Sequence variants of a minibinder against a bacterial cAMP-binding domain

The target was a bacterial cAMP-binding domain of the kind found in CRP and in the regulatory subunits of cAMP-dependent protein kinases, and the starting design was an 82-residue minibinder. Every structure and every effect on binding described here was computed, not measured.

Target sequence: MDNKFVNYFSKISSLTKEEAEAIAQTMKTQSFEKGDYLLRQGQKSSKTYFILSGCIREYILTDGEEKTTNFFTEEQWAISLNGFTPENSATHNWVCVEDTTVVVGDEEQAQAIFKRFPRFETISRTIMEAAFSEQREALTSYYTDSPEQRYLKLLKSRPDLIQRIPQYHLASYIGVKPESLSRIRKRISSSE

Starting design: MSRAERKRLHARQFEIELESATRYVRKLVREGDLSARVYLFAFYILELAEVFEDLLPDAVREYKEALRAFLRASGRSDDFLN

Modelled complex:
């Protein structure tokens, strides 16, 4: 491995040495500490981020209460709608729940790479379409699933995440108070 | 607030954003900005729109039509919109 960003793209299709080097040479990384924000609700612009290491919590603030909607971890993209339509404001907050290192999306550099390597446009499209479908499924779960269903899906698909994040953030994601989450966890862990 | 009530509230805000995105995609088609970046963001908005399609069928239909025009103008397949 040496370059996690390059390796991520290689999972879809092998890259030529030239393609891999171009991506590695143009990528921009940034590090954040636990508690740092990458996006604040109401912000007019946003950047796209790929997580190299760490965890970002996505939440919305409604009626003075934080409602956790997602967590982004290694090899995931954090993308906000207001990054596409510049007149719109961010509707979510992104805060690091661990020390986090990211690749910062750079639109001009991406276009230059696509122009230079047209095949990479197809590779990037395939990767991003899959990532967006996963985000849609997570958002659907937020609106349609019961707390126990959300917990079970998370346990099945992202078991390392459950060990990794504080209980109160997990409870927020599930849509319950922390004591209710404790009961859910006990019930599920003792049933097997 | 119930999950259904929460979804309805968020759908109202999303409808505004979706209509703005529809106008923006149509503008980009008219201006000939058919880049892969535009496609990726337009596809991301489609994925979000499908979450709210039950509540916003007309707005989602309008957005899909704008995206279809973009795909055809850029020589990309529009089969996934069916």
């Amino acid at each position: 491995m040496d370059n996690k960003f390059v390796n991520y793209f290689s999972k879809i299709s092998s890259l030529t040495k030239e393609e891999a080097e171009a991506i590695a040479q143009t990528m921009k990384t940034q590090s954040f500490e636990k508690g740092d924000y990458l996006l604040r609700q109401g912000q007019k612009s946003s950047k796209t981020y790929f997580i190299l290491s760490g965890c970002i919590r996505e939440y919305i603030l409604t009626d003075g209460e934080e409602k956790t909607t997602n967590f982004f971890t290694e090899e995931q993209w954090a993308i906000s709608l207001n990054g596409f339509t510049p007149e719109n404001s961010a509707t979510h907050n992104w805060v690091c729940v661990e020390d986090t290192t990211v690749v910062v999306g750079d639109e001009e550099q991406a276009q230059a790479i696509f122009k230079r390597f047209p095949r990479f446009e197809t590779i990037s499209r395939t990767i991003m379409e899959a990532a967006f479908s996963e985000q849609r499924e997570a958002l659907t779960s937020y609106y349609t699933d019961s707390p126990e269903q959300r917990y079970l899906k998370l346990l099945k698909s992202r078991p390392d995440l459950i060990q990794r994040i504080p209980q109160y953030h997990l409870a927020s994601y599930i849509g319950v108070k922390p004591e209710s989450l404790s009961r859910i966890r006990k019930r599920i862990s003792s049933s097997e | 607030m119930s999950r259904a009530e929460r979804k309805r509230l968020h759908a109202r805000q999303f409808e505004i954003e979706l209509e703005s995105a529809t106008r923006y995609v149509r503008k980009l088609v008219r201006e000939g900005d058919l880049s892969a970046r535009v496609y990726l963001f337009a596809f991301y908005i489609l994925e979000l729109a499908e979450v709210f399609e039950d509540l916003l069928p007309d707005a989602v239909r309008e957005y899909k039509e704008a995206l279809r025009a973009f795909l055809r103008a850029s020589g990309r397949s529009d089969d996934f919109l069916n």

The starting design rested on the target through two helices. In helix 1, binder residues R3, R6, K7 and H10 gathered around target Y142 and Y143, while E17, S20 and Y24 followed the target loop containing L81, F84 and E87. In helix 2, binder F41 and Y44 met the same loop region, and A36, L40, F43, E47 and V51 lay along a helical target surface that included F114, M128, F132 and R136.

Each candidate was made by mutating the best binder so far, called the parent sequence, and was compared with it.

1. E17Q outperformed the starting design in silico and became the parent sequence. The glutamate in helix 1 had rested against target L81. Glutamine kept that contact, reached target N88 and formed a hydrogen bond with the backbone of S89. An amide can donate hydrogen bonds as well as accept them, which probably suited this loop better than a carboxylate did.

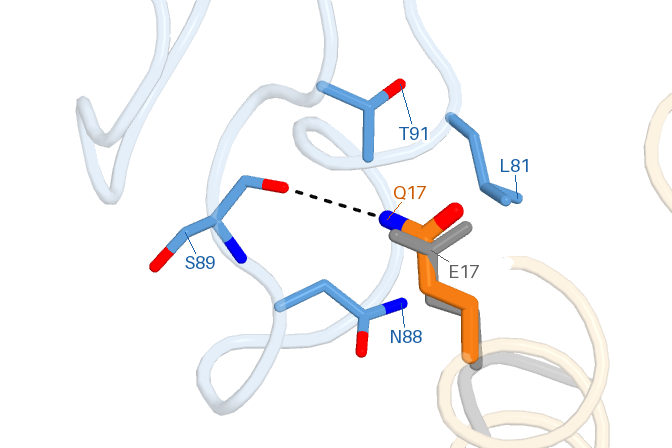
E17Q, with the old side chain in gray, the new one in orange, and target L81, N88, S89 and T91 in blue. The close-ups each come from a single predicted structure, whose polar contacts are dashed; some don't hold up in repeat predictions, and the text doesn't count them.

2. L48V, in helix 2, performed about as well as the parent sequence and was not kept. Leucine had touched target L81, and valine touched both L81 and L139. Nearby, binder Q17 lost its contact with target L81 and gained a backbone hydrogen bond to N88. Either hydrophobic side chain appeared adequate here.

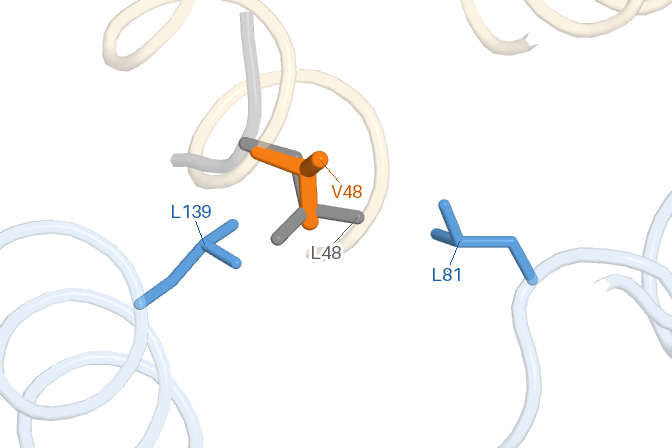
L48V beside target L81 and L139.

3. With E47D, the candidate underperformed in silico. The glutamate in helix 2 had lain against target F132 and formed a salt bridge with R136. Aspartate, one methylene shorter, preserved the salt bridge but lost F132. The binder also shifted, and its Q17 came away from target L81, N88 and S89. Retaining the charge apparently could not make up for the shorter reach.

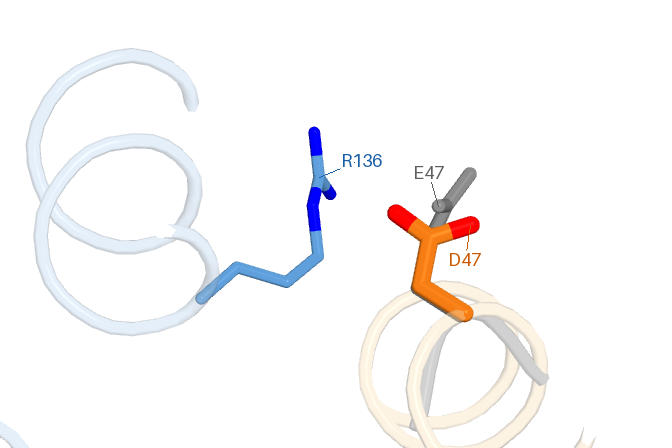
E47D and target R136, with the old binder laid onto the new pose.

4. F41W underperformed the parent sequence in silico. Like the phenylalanine it replaced in helix 2, tryptophan contacted target F84, and it added a hydrogen bond to the backbone of L81. However, the binder moved, breaking the links from its Q17 to target N88 and S89 and from its S20 to target E87. The larger ring may have forced a rearrangement that new hydrogen bonds, here and elsewhere, did not repay.

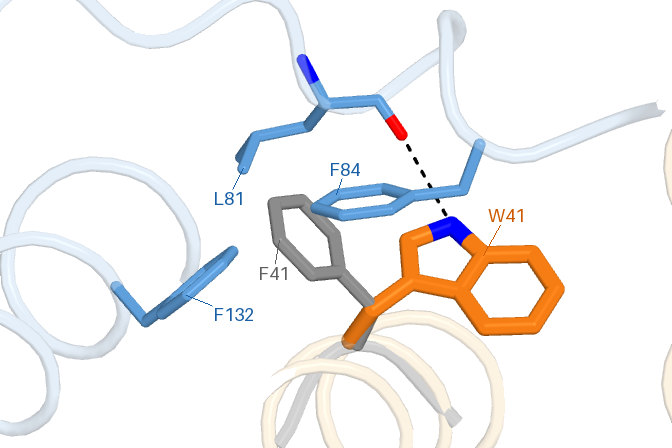
F41W near target L81, F84 and F132, with the old binder superimposed on the new pose.

5. A21V left computed performance essentially unchanged, so alanine stayed. This helix 1 residue had only grazed target F84 and T85, whereas valine sat against L81 and T85. Contacts also changed in helix 2, where binder L40 exchanged target M128 for F114. Filling more space brought no net predicted benefit.

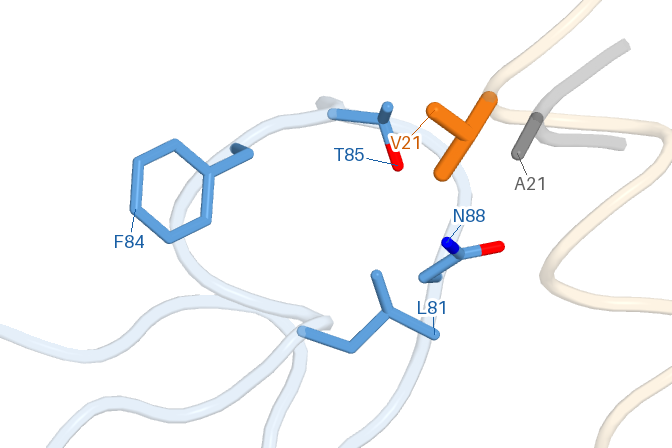
A21V among target L81, F84, T85 and N88.

6. Y24R outperformed the parent sequence in silico by a wide margin and was carried forward. The tyrosine in helix 1 had lain across target F84, T85 and P86. Arginine stayed against F84 and hydrogen-bonded to its backbone. Binder S20, A21 and L28 also gained contacts with this loop, although binder Y44 lost its hydrogen bond to target I79. A closer fit between helix 1 and the loop plausibly explained the gain.

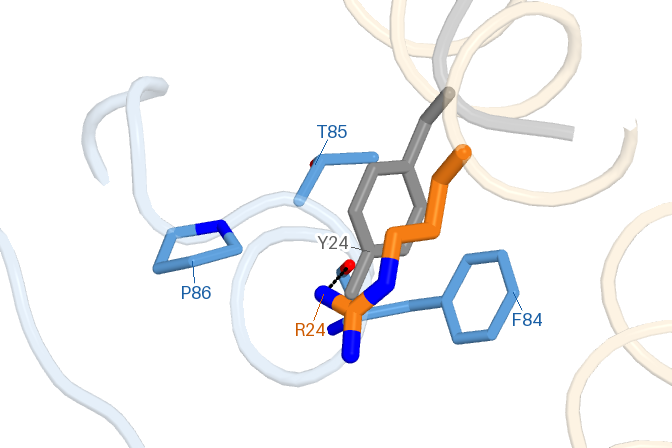
Y24R alongside target F84, T85 and P86.

7. The E47Q candidate roughly matched the parent sequence and was set aside. Glutamine retained the contacts with target F132, S133 and R136, replacing the salt bridge to R136 with a hydrogen bond. Taken with E47D, this suggested that length mattered more than charge at position 47. Binder E50 gained a salt bridge to target R136, however, and may have covered for the missing charge.

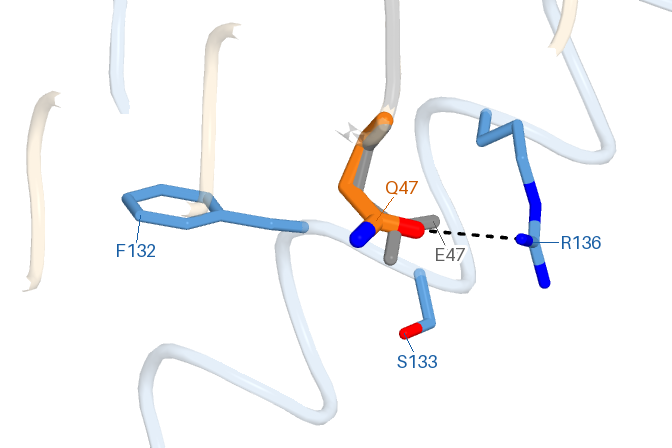
E47Q with target F132, S133 and R136.

8. In silico, F41Y underperformed the parent sequence. Tyrosine kept phenylalanine's contacts with target I79, G83 and F84 and added a hydrogen bond to T48, while binder L40 lost touch with target F114. These small changes did not clearly explain the result. Since tryptophan had also fared worse, the site may have had little tolerance for added bulk or polarity.

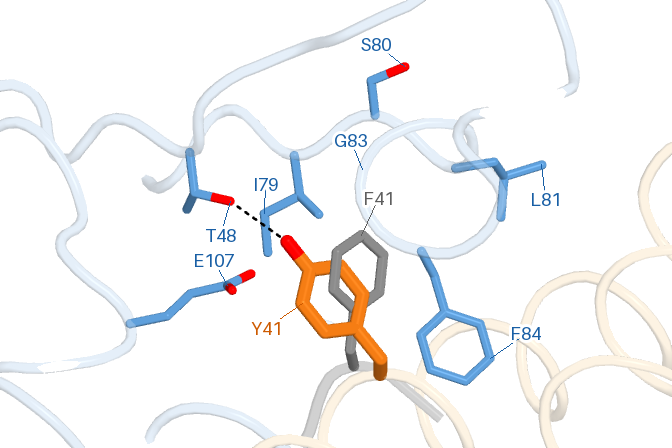
F41Y amid target residues including T48, I79, G83 and F84.

9. R6L outperformed in silico and joined the parent sequence. The arginine, early in helix 1, had touched target Y142 and hydrogen-bonded to its backbone. Leucine nestled against target T62, K67 and Y142, and binder R3 moved its hydrogen bond from the backbone of target D145 to that of Y142. Binder R6 had been close to the positive target K67 in the starting design, so leucine may have eased repulsion as well as improved packing.

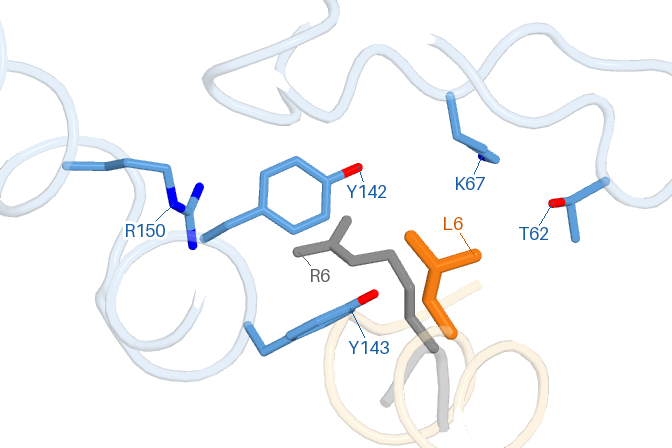
R6L with target T62, K67, Y142, Y143 and R150.

10. The reversion R24Y greatly underperformed in silico, and arginine remained. Tyrosine again spread over target F84, T85 and P86, but without arginine's hydrogen bond to the F84 backbone. Binder Q17 and S20 also lost interactions with target T85. This mirrored the sixth candidate and supported the idea that arginine helped seat helix 1 on the loop.

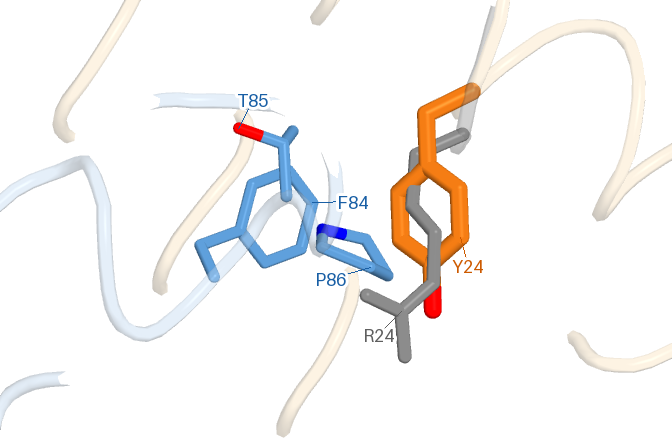
R24Y alongside target F84, T85 and P86.

11. Together, R24Y, A36L and V38S outperformed the parent sequence in silico, and all three were carried forward. Tyrosine contacted target F84 and T85, again without the backbone hydrogen bond. In helix 2, leucine kept alanine's contacts with target F114 and E121 and extended to R125. Valine 38 had only brushed target F84, and serine made no lasting contact. Because R24Y alone had been so costly, one or both of the other mutations presumably offset it. The added leucine contact offered a plausible reason, but neither A36L nor V38S was tested alone.

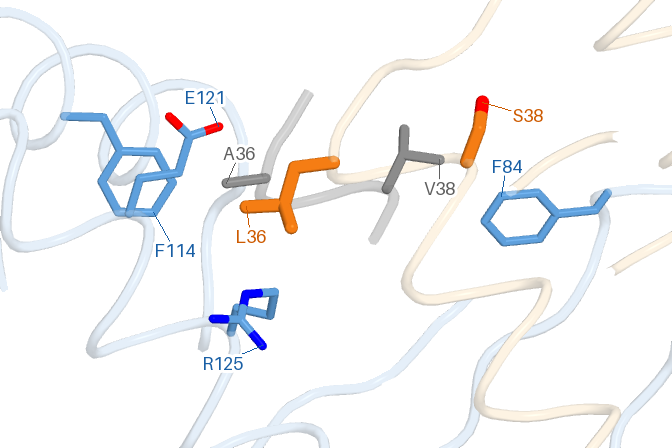
A36L and V38S with target F84, F114, E121 and R125.

12. M1H underperformed the new parent sequence in silico. At the binder's N-terminus, methionine had made only glancing contact with target D63, whereas histidine formed a hydrogen bond to it. The contacts did not explain the decline, a reminder that an extra hydrogen bond need not improve predicted binding.

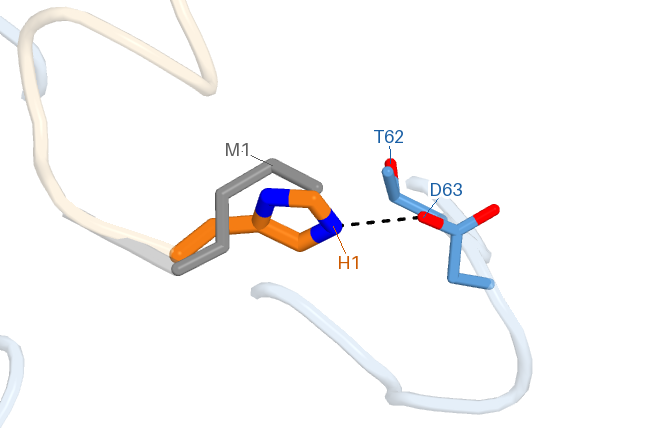
M1H next to target T62 and D63.

13. R3E caused the candidate to underperform markedly in silico. The arginine in helix 1 had leaned on target Y142 and Y143 and hydrogen-bonded to the Y142 backbone, despite lying near the positive R150. Glutamate offered a complementary charge yet scarcely reached any of them. Binder L6 also lost target T62 and K67, and binder H10 lost target I60. Arginine's reach and hydrogen bonding seemed to outweigh any repulsion.

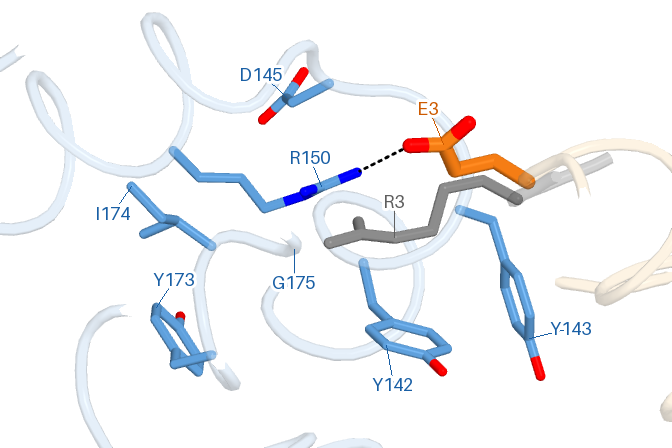
R3E among target residues including Y142, Y143, D145 and R150.

14. K7F underperformed in silico by a large margin. Both side chains contacted target Y143, but farther along helix 1, binder I16 and Q17 lost contact with target E87, and Q17 lost its hydrogen bond to target N88. The local contacts gave no clear reason, though the rigid ring may have altered how the helix lay.

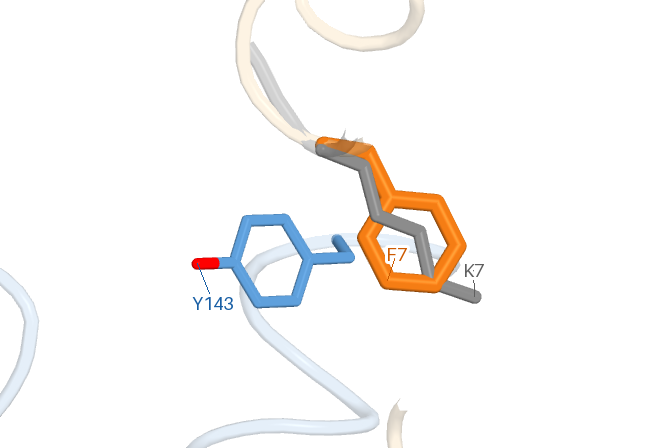
K7F beside target Y143.

15. S20T came out about level with the parent sequence and was not adopted. Serine, in helix 1, had hydrogen-bonded to target T85 and E87, and threonine retained the bond to E87. Binder Q17 traded its hydrogen bond to target N88 for one to the E87 backbone. Either small hydroxyl side chain appeared acceptable.

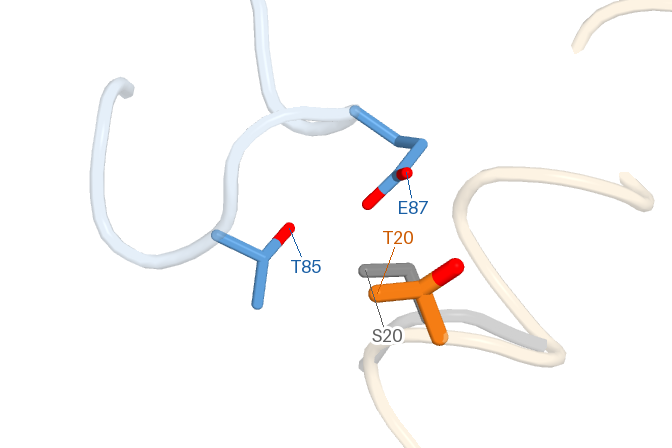
S20T with target T85 and E87.

The best design overall was the eleventh candidate, which far outperformed the start in silico and had a confidently predicted interface. It carried R6L, E17Q, A36L and V38S, with position 24 back at its original tyrosine.

Final design: MSRAELKRLHARQFEIQLESATRYVRKLVREGDLSLRSYLFAFYILELAEVFEDLLPDAVREYKEALRAFLRASGRSDDFLN

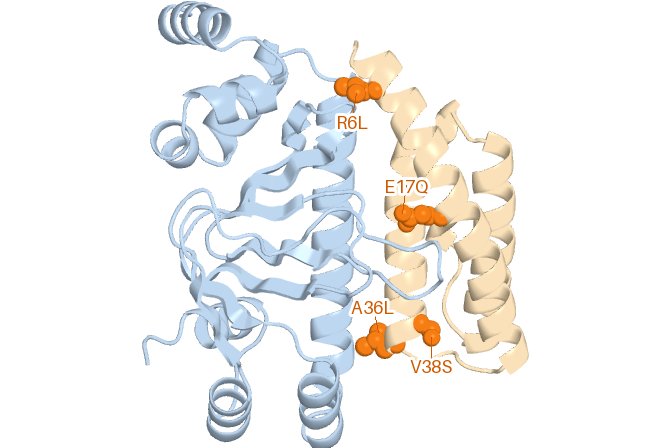
The final complex, with the target in pale blue, the binder in pale orange and the side chains that differ from the start as orange spheres.

Against this target, the predictions favored a binder that engaged three areas. Around target Y142 and Y143, they preferred arginine to glutamate at binder position 3 and lysine to phenylalanine at 7, with binder H10 hydrogen-bonding alongside. Leucine was better than arginine at position 6, facing target T62 and K67.

Along the target loop from L81 to S89, they favored glutamine at binder position 17, a small hydroxyl side chain at 20 and phenylalanine at 41. Arginine at 24 was strongly preferred when that position alone changed, although the best design held tyrosine, and arginine was never tested with L36 and S38.

On the helical surface from target F114 to L139, the best model placed binder L36, Y39, L40, F43, Y44 and V51, all hydrophobic or aromatic, with the benefit of L36 seen only in combination. Position 47 did best with the reach of glutamate or glutamine toward target F132 and R136. The predictions argued against shortening that side chain, enlarging the ring at 41, or judging a mutation by a new hydrogen bond or a matching charge without checking the rest of the interface.